Shaping a nanobody against Streptomyces GrpE

The target, the nucleotide exchange factor GrpE or possibly one domain of it: MLTALLPVLDAVDRACEHEPITPGLKDITSTLETQLATLGMREVGEEGEKFDPTRHEAVTHHLDTTARHLTCTKVLRSGYRLGDRLLRPAYVEVTGPPPADGQPGPERTTGGRQPG

The starting nanobody: QVQLVESGGGLVQAGGSLRLACIASGRTYIIKSVAWFRQAPGKEREFVAAIRLSGGGTYYGESVKGRFTISRDNAKNTVYLQMNRLKPEDTAVYFCAAILRGTSSIDEPDKYFFWGQGTQVTVSS

The predicted pose of the binder on its target:
């Protein structure tokens, strides 16, 4: 049930990104945040957050050799959790150090290296 | 639902320092980031600094980088702007503002949901 509403929340996020915050959009967004909190739903994914592969899905990696860990530098699509249960991960761009040399293994799952 | 109140503005001599506070009340748990903007007479509102409340990331406008520091005190629902080495061109009304979604751009004023009334900062030569 609640996952069927996630596309609506995504449409609100697109409106907030591409339009000024009109009084109507402000009211809708504020009401949604309040109702999500009441239901125990929380947004996952925030710019500046440390990357966590159990909650985030990285779709782009920007190199920063001065960083010690991966940071979510852009949230492309919010994730959501209900209590402790992840409903969907956030899609994020990350910035951070290159993968470790000499340690075979993907930044992502090994199965994810297939074409497409 | 969320109220933001600025304090700490005033008159200061060039080279001096001032610390602004942005105190949030109401349903503060919906706030994702807080920013400071400023507006001088006859000019457009300019991004000054922002802080992401969850991850603590900080961002600065080019004209203030190295001189201003944004910080937070989560226990008091307060975000501070420490302004050092002030110049006459820093004279403006300073506003704090809040974003409610993690996907919103932090340096664009029209993406901000809540605004304070502003506090005047005047830097005399």
């Amino acid at each position: 049930m609640l996952t069927a509403l996630l596309p609506v929340l995504d449409a609100v996020d697109r409106a907030c990104e591409h339009e000024p915050i009109t009084p109507g959009l402000k009211d809708i967004t504020s009401t949604l945040e309040t109702q999500l909190a009441t239901l125990g739903m929380r947004e996952v994914g925030e710019e500046g957050e440390k990357f966590d592969p159990t909650r985030h899905e990285a779709v782009t990696h920007h190199l920063d050799t001065t960083a010690r860990h991966l940071t979510c530098t852009k949230v492309l699509r919010s994730g959501y959790r209900l209590g402790d249960r992840l409903l969907r991960p956030a899609y994020v761009e990350v910035t951070g150090p290159p993968p470790a040399d000499g340690q075979p293994g993907p930044e992502r799952t090994t199965g994810g290296r297939q074409p497409g | 639902q969320v109220q933001l109140v600025e304090s700490g503005g005033g008159l200061v001599q060039a080279g001096g320092s001032l610390r602004l506070a942005c105190i949030a009340s109401g349903r503060t748990y919906i706030i994702k980031s807080v920013a400071w903007f400023r507006q001088a007479p006859g000019k457009e509102r300019e991004f000054v600094a922002a802080i992401r409340l969850s991850g603590g990331g900080t961002y600065y406008g080019e004209s203030v980088k190295g001189r201003f520091t944004i910080s937070r005190d989560n226990a008091k629902n307060t975000v501070y702007l420490q302004m050092n080495r002030l110049k006459p061109e820093d004279t403006a009304v300073y506003f704090c503002a809040a974003i409610l979604r993690g996907t919103s751009s932090i340096d664009e004023p029209d993406k901000y949901f809540f605004w304070g009334q502003g506090t005047q900062v005047t830097v005399s030569s």

The site was rich in acids. Target D13, E17 and E33 lay in helices, E43 in a strand, and E46 and E47 in a loop. The nanobody set CDR1 near target E33, CDR2 against the acidic loop, and CDR3 across the helices and strands. Numbering is sequential along each chain, and residues belong to the nanobody unless assigned to the target.

All structures and effects on binding were computed predictions, not measurements. Each candidate was built on and compared with the best design so far, its parent.

The call for R101K+F113H, both in CDR3, was that predicted binding went up. K101 kept arginine's salt bridges to target D13, E33 and E43 and its hydrogen bond to target Y80, while packing against more neighbours. H113 retained target I21 and T29 but gave up C16 and K26. Lysine's slimmer tip may have suited the acidic cluster, though neither mutation was tested alone. This candidate became the parent.

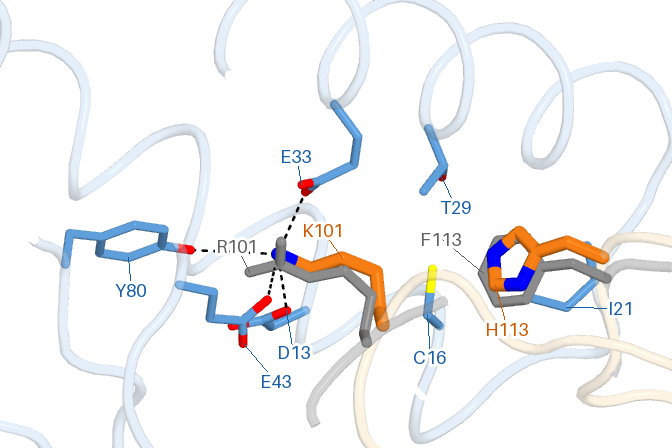
R101K+F113H, with old side chains gray, new ones orange, and target residues including D13, I21, E33 and E43 blue. The close-ups each come from a single predicted structure, whose polar contacts are dashed; the discussion ignores those that don't recur across predictions.

For the G55P+L100S variant, predicted binding deteriorated sharply, and no reliable pose emerged. In the parent, the backbone of G55 in CDR2 hydrogen-bonded to target E46, and L100 in CDR3 rested on target T29 and S30. Proline lacks a backbone NH and serine offers little packing surface, so either could have been responsible. The parent stayed.

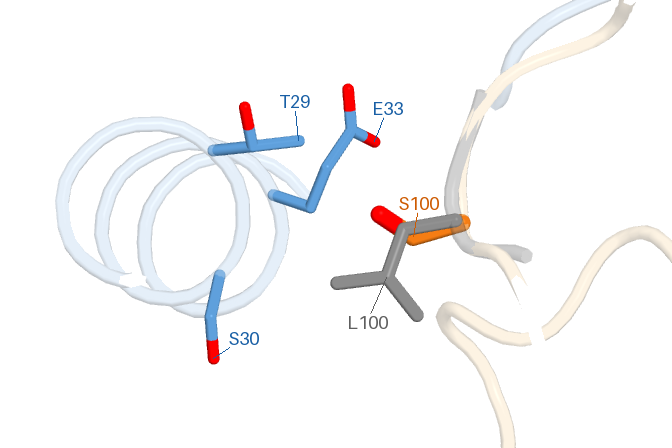
L100S laid onto the parent's pose, near target T29, S30 and E33.

My guess from the modelling was that Y29F+D110R weakened binding. F29 in CDR1 still lay against target A37, and R110 in CDR3 kept the contact with target P20 and the backbone bond to I21. The changes came elsewhere: G55 lost its bond to target E46, and K111 traded packing on target C16 and H18 for a bond to the E17 backbone. Any harm seemed indirect, and both mutations were dropped.

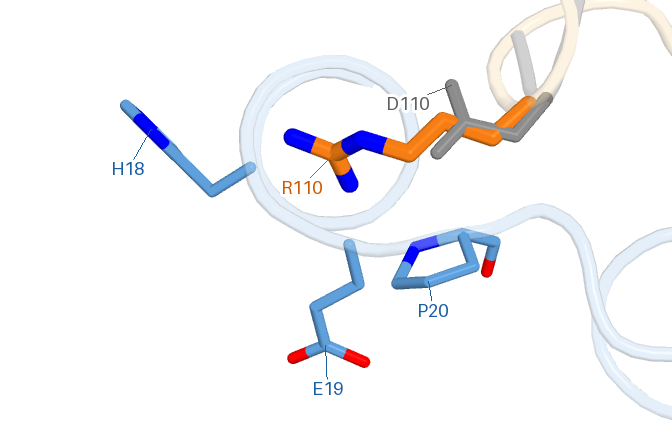
D110R beside target H18, E19 and P20.

The call for K32R+L100T was that predicted binding fell steeply, so the parent stood. K32 in CDR1 had formed salt bridges with target E33 and E43, but the candidate could not be placed with confidence. Arginine preserved the charge in a bulkier form, while threonine shortened the side chain that had covered target T29 and S30. Either might have spoiled the fit.

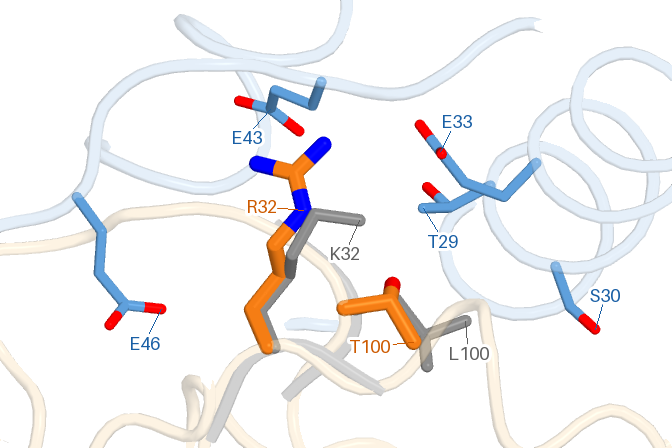
K32R+L100T laid onto the parent's pose, with target T29, S30, E33 and E43.

For K101R+G102R, modelled binding deteriorated greatly, and the pair was discarded. R101 bridged to target D13 and E33 but no longer to E43. R102 reached target V75 and S78, where glycine had only grazed target E17. Extra positive charge did not pay even at this acidic site, perhaps because adjacent arginines crowded CDR3.

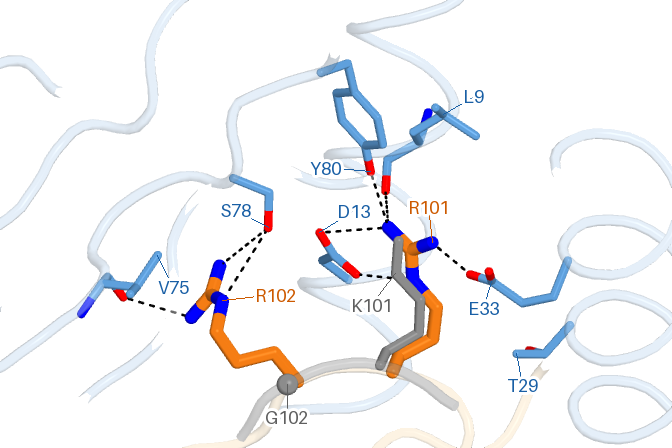
K101R+G102R among target D13, E33, V75, S78 and Y80.

My reading of the prediction was that L100F+S105T greatly weakened binding. No dependable pose was found, and the parent remained. S105 had merely brushed target E17, so suspicion fell on replacing the leucine against target T29 and S30 with a rigid ring. Serine, threonine and phenylalanine at 100 had now all fared badly, though always alongside another mutation.

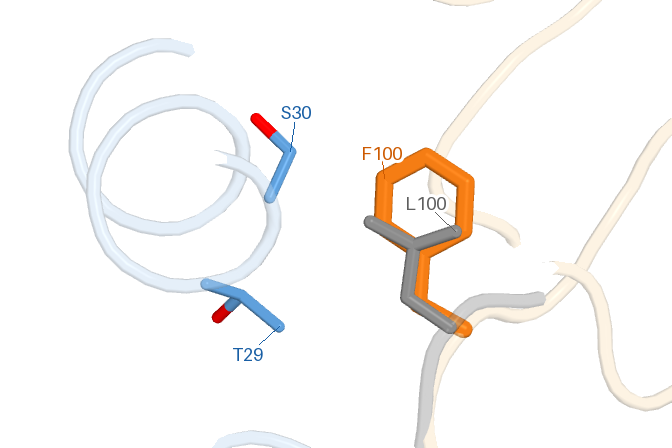
L100F beside target T29 and S30.

The call for Y59W+K101E was that computed binding was far down, again without a trustworthy pose. Y59 in CDR2 had scarcely met target E47, whereas K101 had paired with three target acids. Putting a negative charge among them was the likelier cause. Neither mutation was kept.

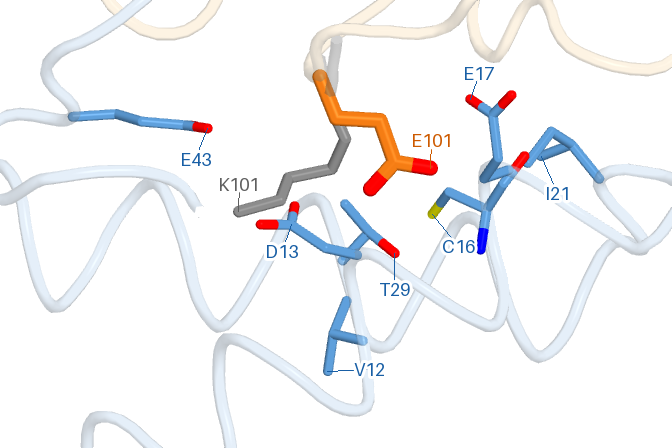
K101E laid onto the parent's pose, near target D13, E17, T29 and E43.

For the S54G+G55S variant, predicted binding improved. Both CDR2 positions kept their backbone bonds to target E46, although position 54 stopped packing there. S55 added hydrogen bonds to target E46 and the E47 backbone, and lay against target G48 and E49. Moving the serine apparently engaged more of the acidic loop, and this candidate became the parent.

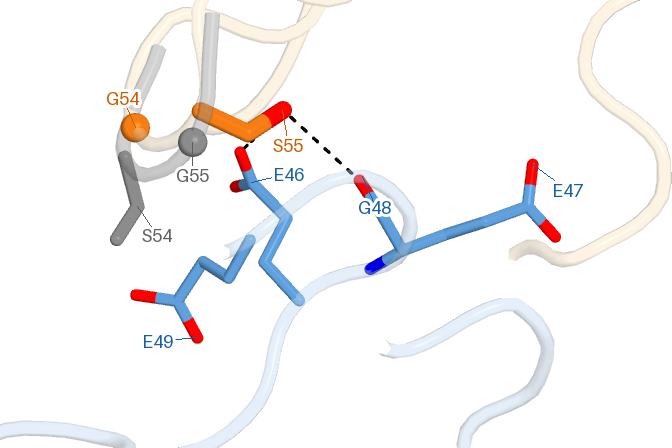
S54G+G55S along target E46, E47, G48 and E49.

My guess from the model was that K101R+S105R weakened binding severely. R101 made salt bridges to all three nearby acids but lost lysine's packing on target L9 and V12, and K32 lost its bridge to target E43. R105 found no steady partner. Both returns to arginine at 101 had now gone badly, suggesting that shape mattered as well as charge. The parent was retained.

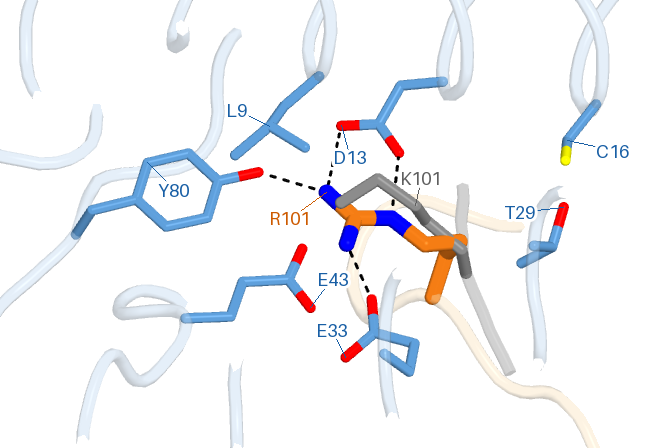
K101R among target L9, D13, E33, E43 and Y80.

The call for S55G+S105R+D110N was that predicted binding rose, and all three were carried forward. G55 gave up serine's extra contacts, while neighbouring G56 gained a backbone bond to target E46 and K111 regained target C16. R105 only skimmed target E17, and N110 kept aspartate's contacts with target P20 and I21. The contacts explained little, but a more positive nanobody may have suited the acidic surface. That R105 was tolerated here also pointed to K101R in the previous loss.

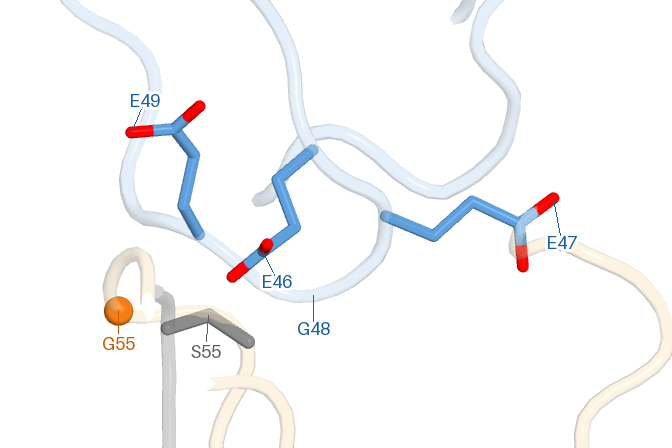
S55G beside target E46, E47, G48 and E49.

For I30S+L53K+T103V, expected binding deteriorated markedly. Isoleucine in CDR1 had packed against target S30 and E33, while serine hardly reached E33. K53 gained packing on target E46 and V103 a backbone bond to target E17, but R52 and G54 lost contacts with E46. Lost CDR1 packing or a disturbed CDR2 could explain the result, and the candidate was set aside.

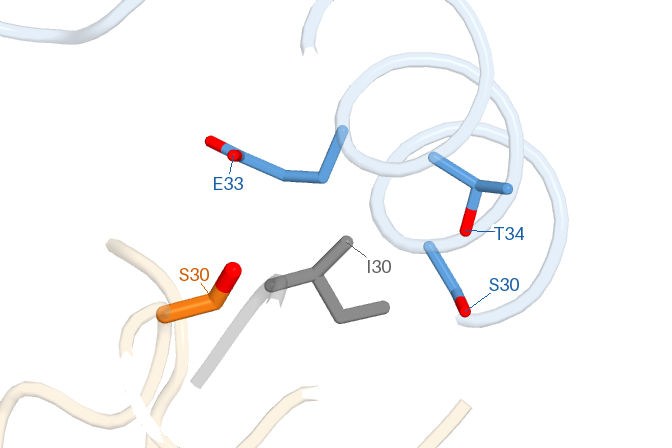
Nanobody I30S near target S30, E33 and T34.

My reading of the model was that R52Y+T103N strengthened binding. Y52 gave up arginine's salt bridge and hydrogen bond to target E47 but still packed against E46 and E47. Nearby, G57 and Y59 gained bonds to the backbone of target E47 and G48, respectively. Where threonine had only brushed target E17, N103 bonded to it through the backbone, touched target V75 and hydrogen-bonded to S78. Either loop may have supplied the gain, and this became the parent.

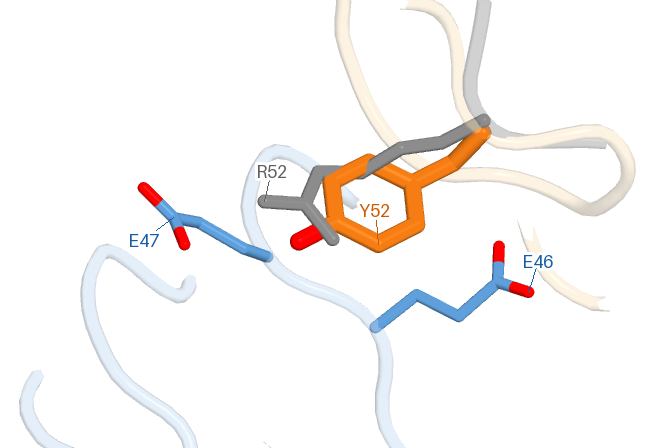
R52Y against target E46 and E47.

The call for Y52L+G102R was that modelled binding dropped heavily, leaving the parent in place. L52 held only target E46, and G57 and Y59 lost their bonds to target E47. R102 exchanged glycine's backbone bond to target D13 for contacts with target V75 and S78. The tyrosine ring may have supported CDR2, though arginine at 102 had now accompanied two large losses.

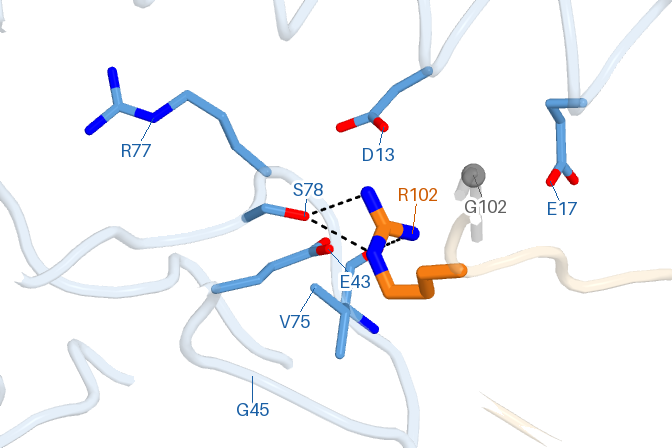
G102R among target D13, E17, V75 and S78.

For G55L+G56D+N103G, predicted binding deteriorated badly, and none was kept. L55 retained the backbone bond to target E46 and reached E49, but D56 lost steady contact, and G54 and G57 lost their bonds to the loop. G103 no longer reached target V75 or S78. Repulsion of aspartate by the acidic loop and removal of the asparagine were both plausible causes.

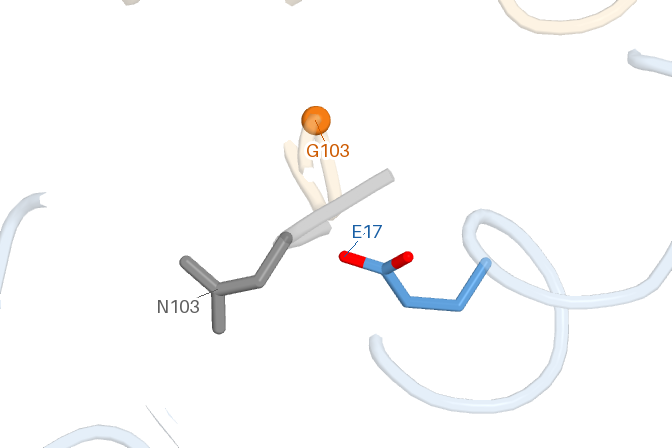
N103G near target E17, with the parent laid onto the candidate's pose.

My guess from the prediction was that G56N+Y112F weakened binding, so the parent held. Position 112 in CDR3 made only glancing contact with target I21 either way. N56 lost glycine's backbone bond to target E46, and the bonds from G57 and Y59 to target E47 and G48 went too. Since neutral asparagine also accompanied a loss, the turn may have needed glycine's flexibility.

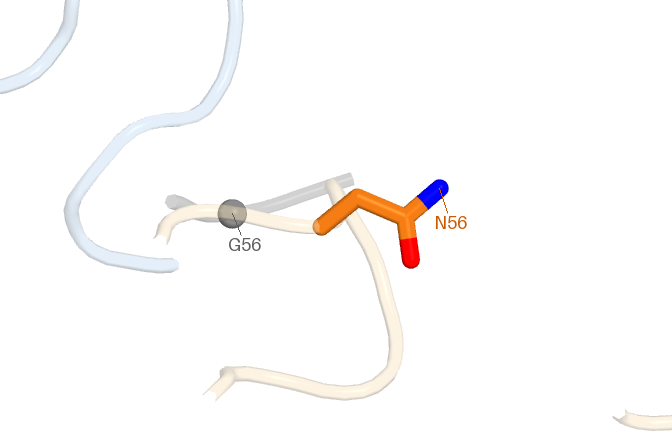
G56N with the parent laid onto the candidate's pose, and no target residue close enough to draw.

The best design carried R52Y+S54G+R101K+T103N+S105R+D110N+F113H. It had a confidently modelled interface and was predicted to bind far better than the start.

Its sequence: QVQLVESGGGLVQAGGSLRLACIASGRTYIIKSVAWFRQAPGKEREFVAAIYLGGGGTYYGESVKGRFTISRDNAKNTVYLQMNRLKPEDTAVYFCAAILKGNSRIDEPNKYHFWGQGTQVTVSS

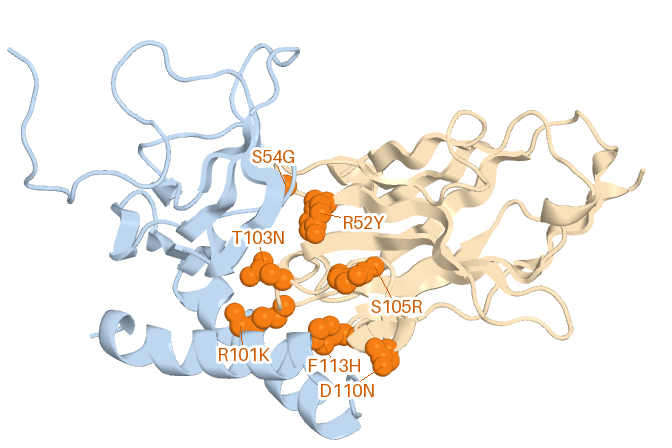
The final complex, with the target pale blue, the nanobody pale orange and side chains that differ from the start as orange spheres.

Because mutations always came in groups, what this target wanted at each position remained an inference. In CDR3, the predictions favored lysine at 101, pairing with target D13 and E33 while packing against L9 and V12. They favored leucine at 100, glycine at 102, and asparagine at 103 to reach target V75 and S78. In CDR2, they favored glycines from 54 to 57, offering backbone bonds to target E46 and E47, flanked by tyrosines at 52 and 59. Hydrophobic I30 and positive K32 supported the interface from CDR1, while N110 and H113 met target I21.

The predictions disfavored candidates with glutamate or arginine at 101, arginine at 102, a side chain at 56, or a replacement for L100. Added positive charge appeared acceptable at the edge, as at 105, but within the interface, fit and backbone hydrogen bonds seemed to count for more.